# Refining a nanobody against a HAD-IB family hydrolase

The target is a HAD-IB family hydrolase from an Acidimicrobiaceae bacterium, or possibly one domain of it. The site is a largely helical surface, with some loop and strand, that mixes hydrophobic, polar and charged side chains.

Target sequence: MHKRKVAVFDFDGTITKRDTFLPFLLSYGSGKIIRSAFKTALQRKEGNFRNTLKANALREIFAGYPIERFLNDGMAYAESLHNKFRKGTLDHIAGHKAQGHILVMVTASLASYTRPIGSLLGFDHVIGVELEAEAEFLTGEIKGNNVRGSEKARLLKEWLGEEQAEIWGYGNSRGDREMLAMADHQVWVS

Starting nanobody (VHH, 122 residues): EVQLVESGGGLVQPGGSLRLSCAASGFTFSFYIMSWVRQAPGKGLEWVADIRPDGSKKYYVDSVKGRFTISRDNAKKSLYLQMNSLRAEDTAVYYCARLLPYGDNGYYISHRGQGTLVTVSS

Predicted structure:
């Protein structure tokens, strides 16, 4: 029985040079982001400010949005990011691919655009933020929990299952600490 | 305008072989997971195989494993299905399909062609 060899990558700041999530949301109009920030400021804290802001922005933009349009938007955005990847990280991905290692992405960004990028780069699996749907429309709510911090580690562990794996972890210090603590080989990208 | 045009269907005896082709245009072919799906007479649409954008991973429904091979040529914007050891149950209209991944194991068919008929009959 051979131990699985798995390479795990964060997306924003690790595969890409910069954050991709906020620019994506802004492409739907800055007014929607401003309204969500105002709503977040008026709410009493029940969680941290960033989680509430993200949730409000997604509701503002995507409540009632057609799923197929959302997926097409994600594909178009993924295409626009094609030349914004870090060369060094692409070299690591290619190296793991050449060795037959399992490639996994774990990201706080939307799966609607990160999954197409994962497919393009030869990833076996992408763990990203999913949105709830009813019939053919999004509700605007995050499906499950927000994918950040310890939740990244929890979801990766859930996907790996009980069998042991040798893990290479790639991240950039923010929100990746718990996930990279699972790795046998850590690479911190800056 | 997205176009997918299938060809290569026909009448073949059981045990025979056929190669299907799909010419794609109007989109960045190399960005998409591509698939063959089929519809037998009086039945629903069945997923047969799909292939990752770079050709590195290929997946098949169990009934065709070892007999069918999906492939792609991104330079020619073409998708192929080599079908060997054909059986009567493979009789169907075969469609080239462009997929949008959704959720863990789901997809939407964003476009499919008009199809090419494969008839396997003795």
């Amino acid at each position: 029985m051979h131990k699985r060899k798995v390479a795990v990558f964060d997306f924003d700041g690790t595969i890409t040079k910069r954050d991709t999530f906020l620019p994506f949301l802004l492409s739907y109009g800055s007014g929607k982001i401003i309204r969500s920030a105002f709503k977040t400021a008026l709410q009493r804290k029940e969680g941290n400010f960033r989680n509430t802001l993200k949730a409000n922005a997604l509701r503002e933009i995507f409540a009632g949005y057609p799923i197929e349009r959302f997926l097409n938007d994600g594909m178009a955005y993924a295409e626009s990011l094609h030349n914004k990847f870090r060369k060094g990280t692409l070299d690591h991905i290619a190296g793991h691919k050449a060795q037959g290692h399992i490639l996994v992405m774990v990201t706080a960004s939307l799966a609607s655009y990160t999954r197409p990028i994962g497919s393009l780069l030869g990833f076996d699996h992408v763990i990203g933020v999913e949105l709830e749907a009813e019939a053919e429309f999004l509700t605007g709510e995050i499906k499950g929990n927000n994918v950040r911090g310890s939740e990244k580690a929890r979801l990766l562990k859930e996907w790996l299952g009980e069998e042991q794996a040798e893990i290479w972890g790639y991240g950039n210090s923010r929100g990746d600490r718990e996930m990279l603590a699972m790795a046998d080989h850590q690479v911190w990208v800056s | 305008e997205v176009q997918l045009v299938e060809s290569g269907g026909g009448l073949v005896q059981p045990g025979g072989s056929l190669r299907l082709s799909c010419a794609a245009s109007g989109f960045t072919f190399s960005f998409y997971i591509m698939s063959w799906v089929r519809q037998a007479p009086g039945k629903g649409l069945e997923w047969v195989a799909d292939i990752r954008p770079d050709g590195s991973k290929k997946y098949y429904v169990d009934s065709v494993k070892g007999r069918f091979t999906i492939s792609r040529d991104n330079a020619k914007k073409s998708l192929y299905l080599q079908m060997n050891s054909l059986r009567a149950e493979d009789t169907a209209v075969y469609y080239c399909a462009r997929l949008l991944p959704y959720g863990d194991n789901g997809y939407y068919i964003s476009h499919r062609g008009q199809g090419t008929l494969v008839t396997v009959s003795s």

Numbering runs sequentially along each chain, not by an antibody scheme. Each round makes substitutions in the parent, the best binder design so far. All structures and outcomes here are computed predictions, untested by experiment.

Round 1. The combination of Ser30 to Thr, Ser56 to Gly and Tyr102 to Phe is predicted to be about equivalent to the parent. Ser30 only grazes target Leu120, and neither Thr30 nor Gly56 makes a lasting contact. In CDR3, Phe102 keeps the tyrosine's packing against target Ile67 and Leu71 and adds Ala133, suggesting that the hydroxyl is dispensable. The starting design remains the parent.

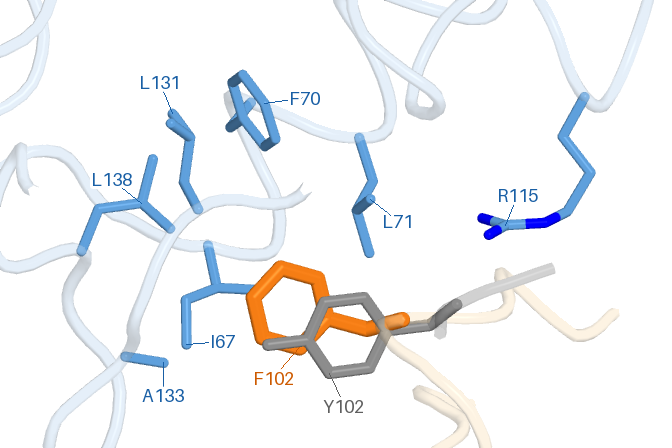
Tyr102 to Phe near target Ile67, Leu71 and Ala133, with the old side chain gray, the new one orange and target residues blue. The close-ups each come from a single predicted structure, whose polar contacts are dashed; some don't hold up in repeat predictions, and the text doesn't count them.

Round 2. Lys57 to Arg probably leaves the nanobody binding about as tightly, according to the model. Either side chain reaches from CDR2 to form a salt bridge with target Asp124, so the shared positive charge seems to matter more than its shape. Lys57 stays.

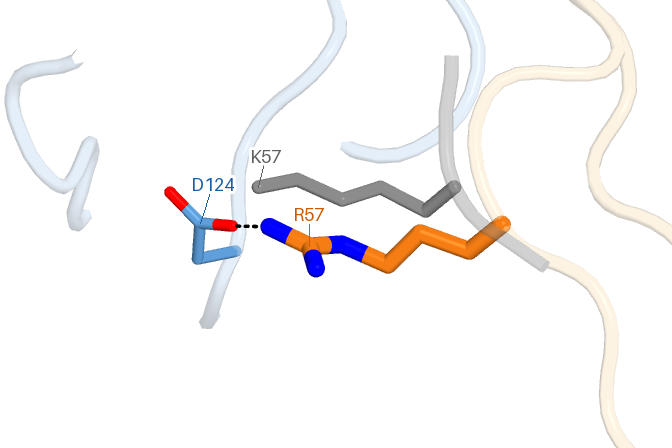
Lys57 to Arg beside target Asp124.

Round 3. When Asp104 to Pro is introduced into the parent, predicted binding improves. The aspartate has no settled partner, and the proline only brushes target Arg115 and His125, so contacts explain little. Proline may stiffen CDR3 in a useful shape, or removing the negative charge may help. Pro104 is carried forward.

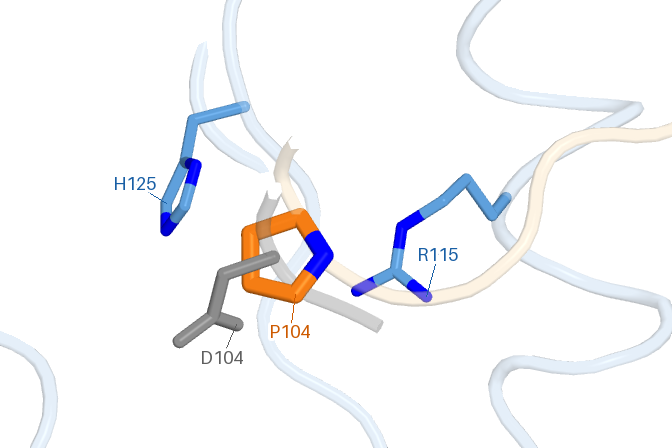
Asp104 to Pro near target Arg115 and His125.

Round 4. Here the substitutions are Tyr32 to Lys, Arg52 to Tyr and Pro104 to Trp: modelled binding worsens sharply. In the parent, Tyr32 rests against target Met75, while Arg52 and Pro104 make only glancing contact. The variant cannot be placed reliably, so its contacts are unknown. A charge beside the methionine or a bulky ring in CDR3 could be responsible. The parent is kept.

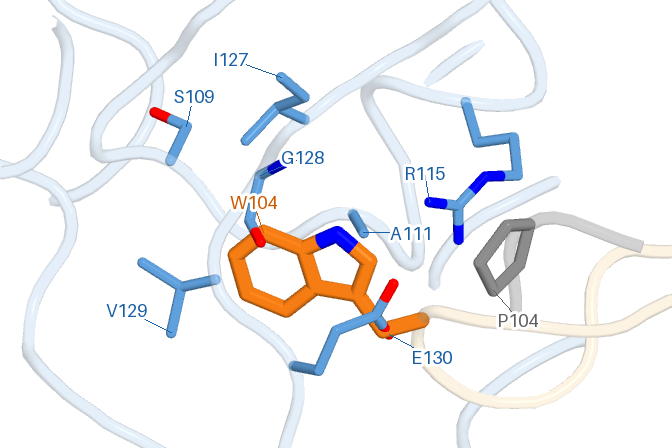
Pro104 to Trp, with the variant overlaid on the parent's pose, near target Arg115, Ile127 and Glu130.

Round 5. The expected consequence of Thr28 to Ser is roughly preserved binding. Both side chains carry a hydroxyl, and both hydrogen-bond from CDR1 to target Glu79, so threonine's extra methyl group appears to add little. The parent retains Thr28.

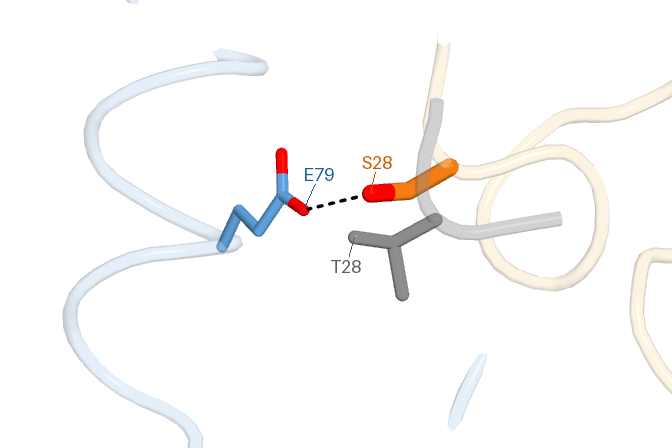
Thr28 to Ser beside target Glu79.

Round 6. Compared with the parent, a variant with Thr28 to Ser, Arg52 to His and Pro101 to Phe is predicted to bind better. Ser28 keeps the bond to target Glu79, and His52 hydrogen-bonds to target Ser119, which arginine only skimmed. Phe101 extends the proline's packing on target Arg115 to Pro116 and Ser119. Elsewhere, binder Lys57 gains packing against target Gly122, while binder Ile33 loses its packing against Ser119. Since Ser28 alone is neutral, the gain probably comes from position 52, position 101 or both. All three substitutions enter the parent.

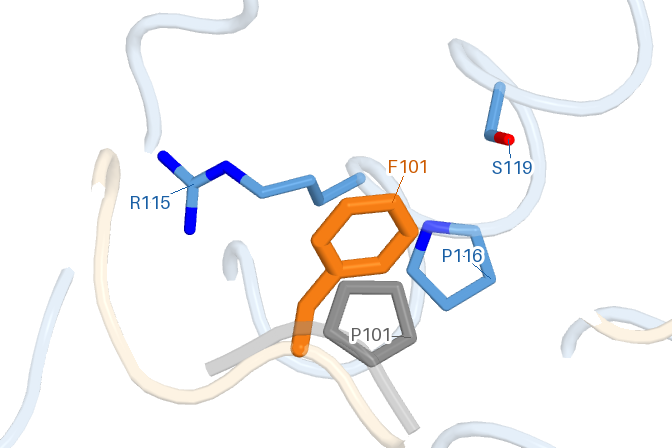
Pro101 to Phe with target Arg115, Pro116 and Ser119.

Round 7. Together, Pro53 to Gln, Lys57 to Gly and Gly103 to Val are expected to leave the nanobody binding far less tightly. No dependable complex emerges. In the parent, Pro53 sits against target Ser119 and Leu120, and the Gly103 backbone hydrogen-bonds to target Arg115. Lys57 lies along target Gly122, Phe123 and Asp124, bonding to the Gly122 backbone and pairing with the aspartate. Glycine cannot replace that side chain, but any of the substitutions could contribute. None is kept.

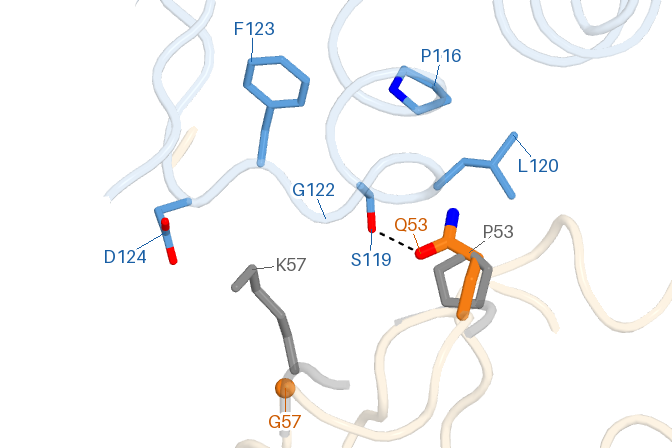
Pro53 to Gln and Lys57 to Gly near target Ser119, Leu120, Gly122 and Asp124.

Round 8. When His52 to Arg, Phe101 to Pro and Pro104 to Asp are introduced, computed binding declines steeply. These reversions remove the hydrogen bond to target Ser119, shrink position 101's packing to target Arg115, and cost binder Lys57 its packing on target Gly122 and Asp124. Asp104 now lies near target Glu130, hinting that proline helps partly by avoiding repulsion between like charges. The parent stands.

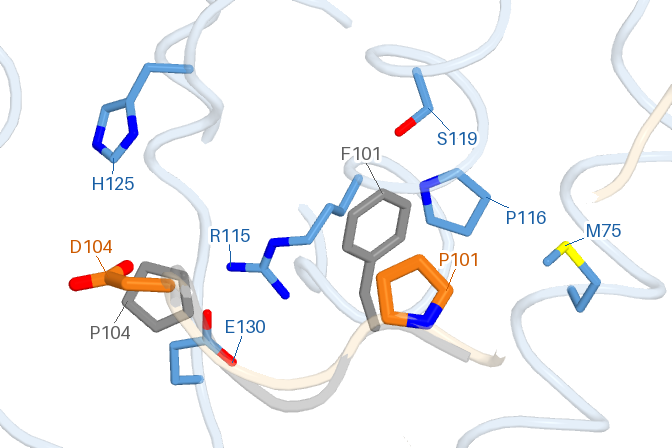
Phe101 to Pro and Pro104 to Asp with target Arg115, Pro116, Ser119 and Glu130.

Round 9. This round concerns Gly103 to Lys: predicted binding worsens. The backbone hydrogen bond to target Arg115 gives way to a faint contact, although binder Pro104 now packs against that arginine. The loop may need glycine's conformational freedom, and a lysine near arginine may add repulsion. Gly103 stays.

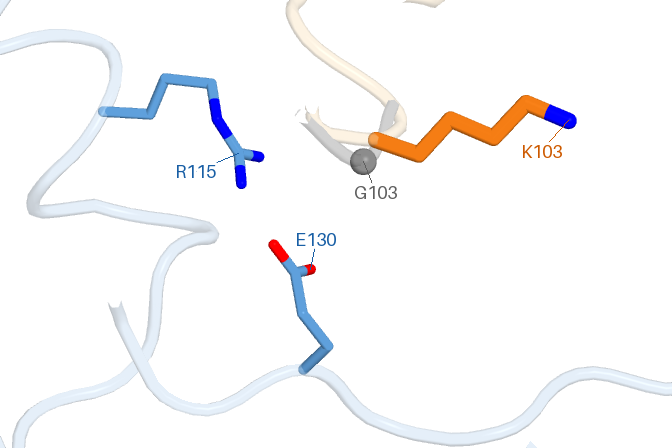
Gly103 to Lys near target Arg115 and Glu130.

Round 10. The modelled consequence of Arg98 to Glu, Leu100 to Thr and Pro104 to Trp is greatly weakened binding, with no trustworthy bound arrangement. In the parent, Leu100 covers target Leu71 and Met75, whereas Arg98 just reaches target Asn72 and Pro104 makes only light contact. A smaller, polar threonine plausibly suits that hydrophobic patch poorly, though the charge reversal or the tryptophan could matter as much. All three are discarded.

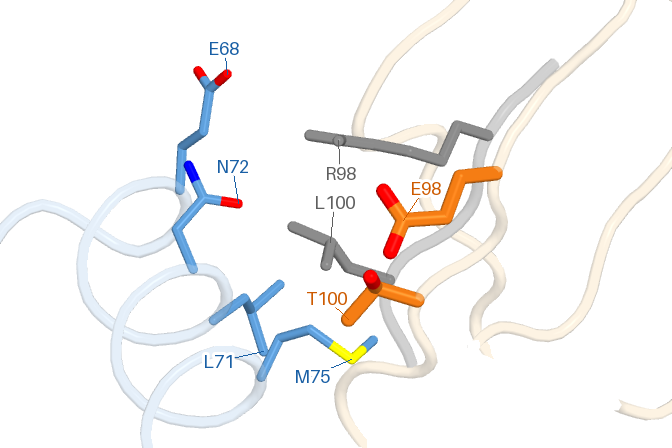
Leu100 to Thr and Arg98 to Glu with target Glu68, Leu71, Asn72 and Met75.

Round 11. Set against the parent, the combination of His52 to Arg, Phe101 to Pro and Tyr102 to Leu is predicted to be far worse. Arg52 loses hold of target Ser119, Pro101 packs only on target Arg115, and binder Lys57 no longer packs on target Gly122. Leu102 merely grazes target Ile67 and Leu71, where tyrosine sat closely. The overlap with round 8 points toward positions 52 and 101 without separating them. The parent is unchanged.

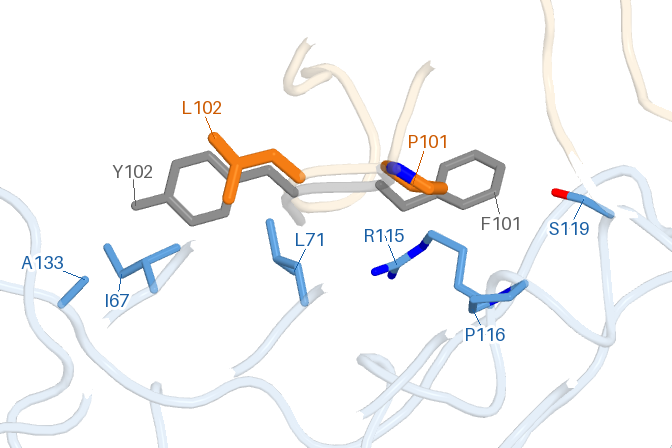
Phe101 to Pro and Tyr102 to Leu near target Ile67, Leu71, Arg115 and Ser119.

Round 12. Phe31 to His, Pro53 to Leu and Gly103 to Glu probably leave the nanobody binding much less tightly, the model finding no convincing placement. The parent's Phe31 lies against target Glu79, His82 and Leu120, and Pro53 shares that leucine. A more polar ring at 31, or altered loop shapes at 53 and 103, could each spoil the fit. None is carried forward.

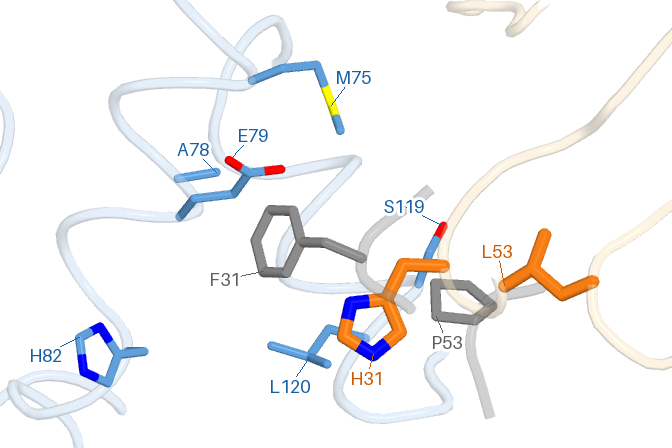
Phe31 to His and Pro53 to Leu with target Glu79, His82, Ser119 and Leu120.

Round 13. When Gly106 to Ser is introduced, predicted binding holds about steady. Neither residue makes a persistent target contact, which may explain the tolerance. Binder Pro104 gains packing against target Arg115 without evident benefit. The parent keeps Gly106.

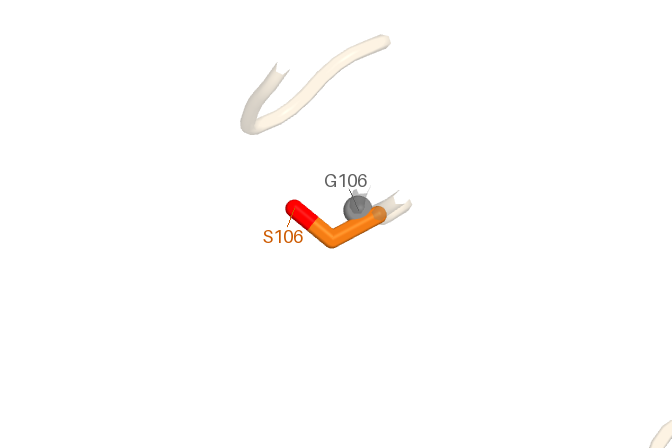
Gly106 to Ser, with no target residue near enough to draw.

Round 14. Here the substitutions are Tyr102 to Leu, Gly106 to Ser and Tyr108 to Leu: computed binding improves. Leu102 keeps the packing on target Leu71 but not Ile67. Leu108 still rests on target Glu68, but gives up the tyrosine's hydrogen bond to it and its packing on Leu71. Binder Pro104 settles against target Arg115, as it also does in the neutral round 13. These contacts do not explain the gain, though smaller side chains might let CDR3 seat more comfortably. All three are carried forward.

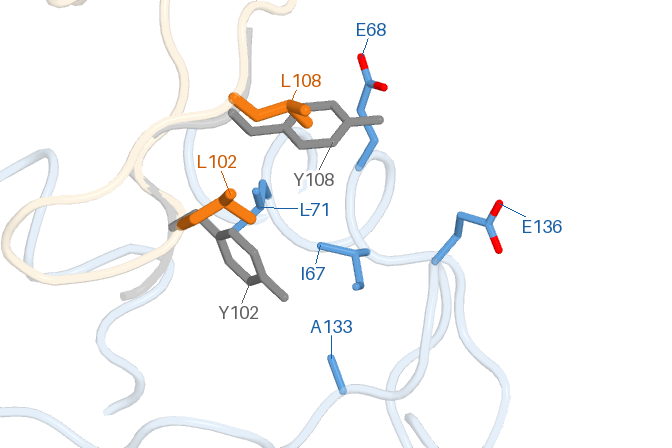
Tyr108 to Leu and Tyr102 to Leu near target Ile67, Glu68 and Leu71.

Round 15. The predicted consequence of Tyr32 to Ile, Pro53 to Thr and Gly103 to Asp is much weaker binding, and the variant's position on the target is uncertain. The substitutions remove the ring lying on target Met75 and the proline against target Ser119 and Leu120. Gly103 has only slight contact with target Arg115 in this parent, but may still shape the loop. The causes cannot be separated, and the parent is retained.

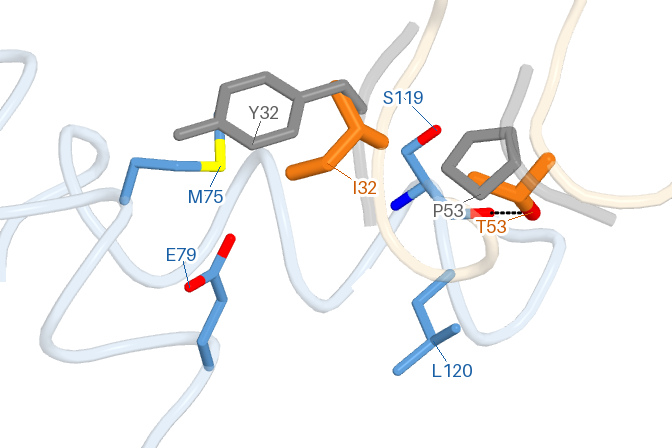
Pro53 to Thr and Tyr32 to Ile with target Met75, Glu79, Ser119 and Leu120.

Round 16. Relative to the parent, a variant with Phe31 to Leu, Asp54 to Leu and Leu108 to Phe is modelled as binding far worse. Leu31 keeps target Glu79 and Leu120 but loses His82. Leu54 trades a salt bridge with target Lys97 for packing on Leu120, and binder Lys57 loses its hydrogen bond to the target Gly122 backbone. Phe108 meets target Glu68 as leucine does, so the CDR1 and CDR2 losses seem likelier causes. The variant is dropped.

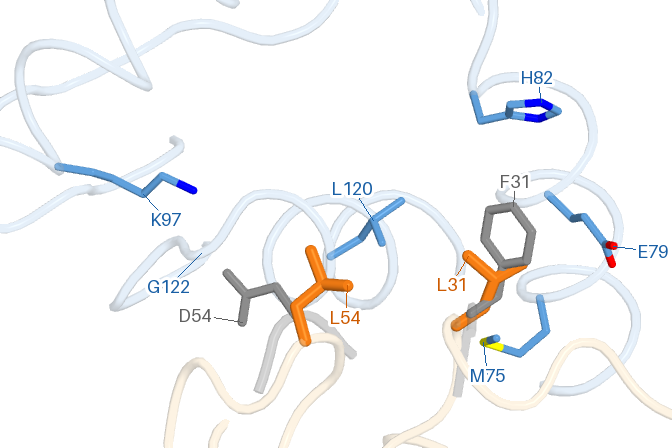
Phe31 to Leu and Asp54 to Leu near target Glu79, His82, Lys97 and Leu120.

Round 17. Lys57 to Glu is expected to leave the nanobody binding far less tightly, with no reliable complex to inspect. Lysine pairs with target Asp124, bonds to the Gly122 backbone and lies along Phe123. Glutamate would instead bring a negative charge toward the aspartate. Since arginine is tolerated in round 2, positive charge is probably what this position needs. Lys57 stays.

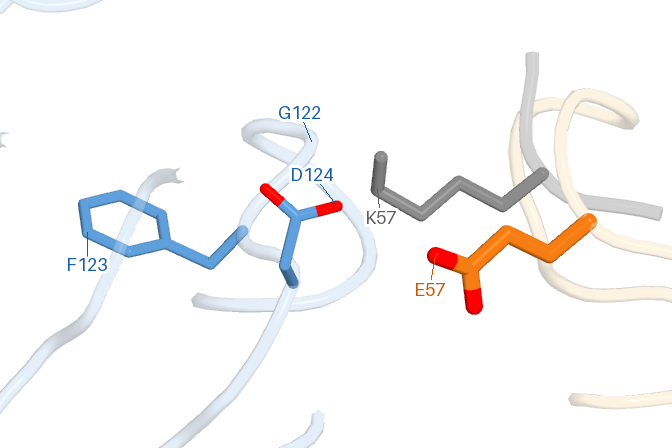
Lys57 to Glu beside target Gly122, Phe123 and Asp124.

The best design is the one from round 14, predicted to bind far better than the start, with a confidently modelled interface. It carries Thr28 to Ser, Arg52 to His, Pro101 to Phe, Tyr102 to Leu, Asp104 to Pro, Gly106 to Ser and Tyr108 to Leu.

Final sequence: EVQLVESGGGLVQPGGSLRLSCAASGFSFSFYIMSWVRQAPGKGLEWVADIHPDGSKKYYVDSVKGRFTISRDNAKKSLYLQMNSLRAEDTAVYYCARLLFLGPNSYLISHRGQGTLVTVSS

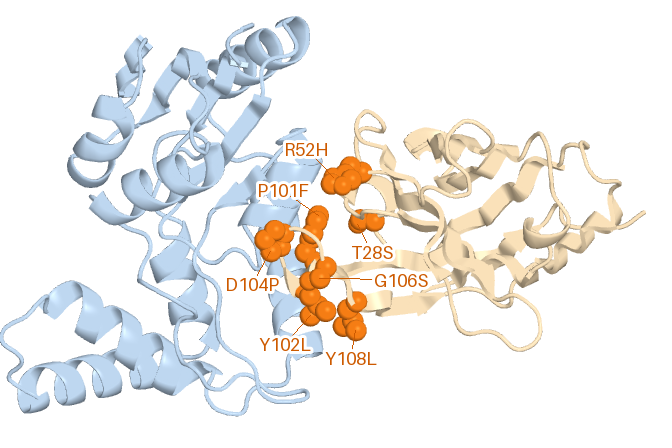
The whole final complex, with the target pale blue, the binder pale orange and side chains that differ from the start as orange spheres.

In CDR2, the predictions favor complementary charges and hydrogen bonding. The clearest preference is a positive side chain at binder position 57, facing target Asp124. Beside it, Asp54 pairs with target Lys97, His52 bonds to target Ser119, and Pro53 fits against Ser119 and Leu120. In CDR1, they favor a small hydroxyl residue at 28 for target Glu79, and aromatic rings at 31 and 32 over target His82, Leu120 and Met75.

In CDR3, they favor hydrophobic cover: Leu100 on target Leu71 and Met75, and Phe101 across target Arg115, Pro116 and Ser119. Glycine suits 103 and proline suits 104, while leucines at 102 and 108 are favored together, in the company of Ser106.

The predictions argue against a negative charge at 57, aspartate at 104 and lysine at 103. They also discourage other replacements of Gly103, tryptophan at 104, undoing the His52 and Phe101 pair, and disturbing positions 31, 32, 53, 54 or 100, although these warnings rest on grouped substitutions and are less certain for any one position.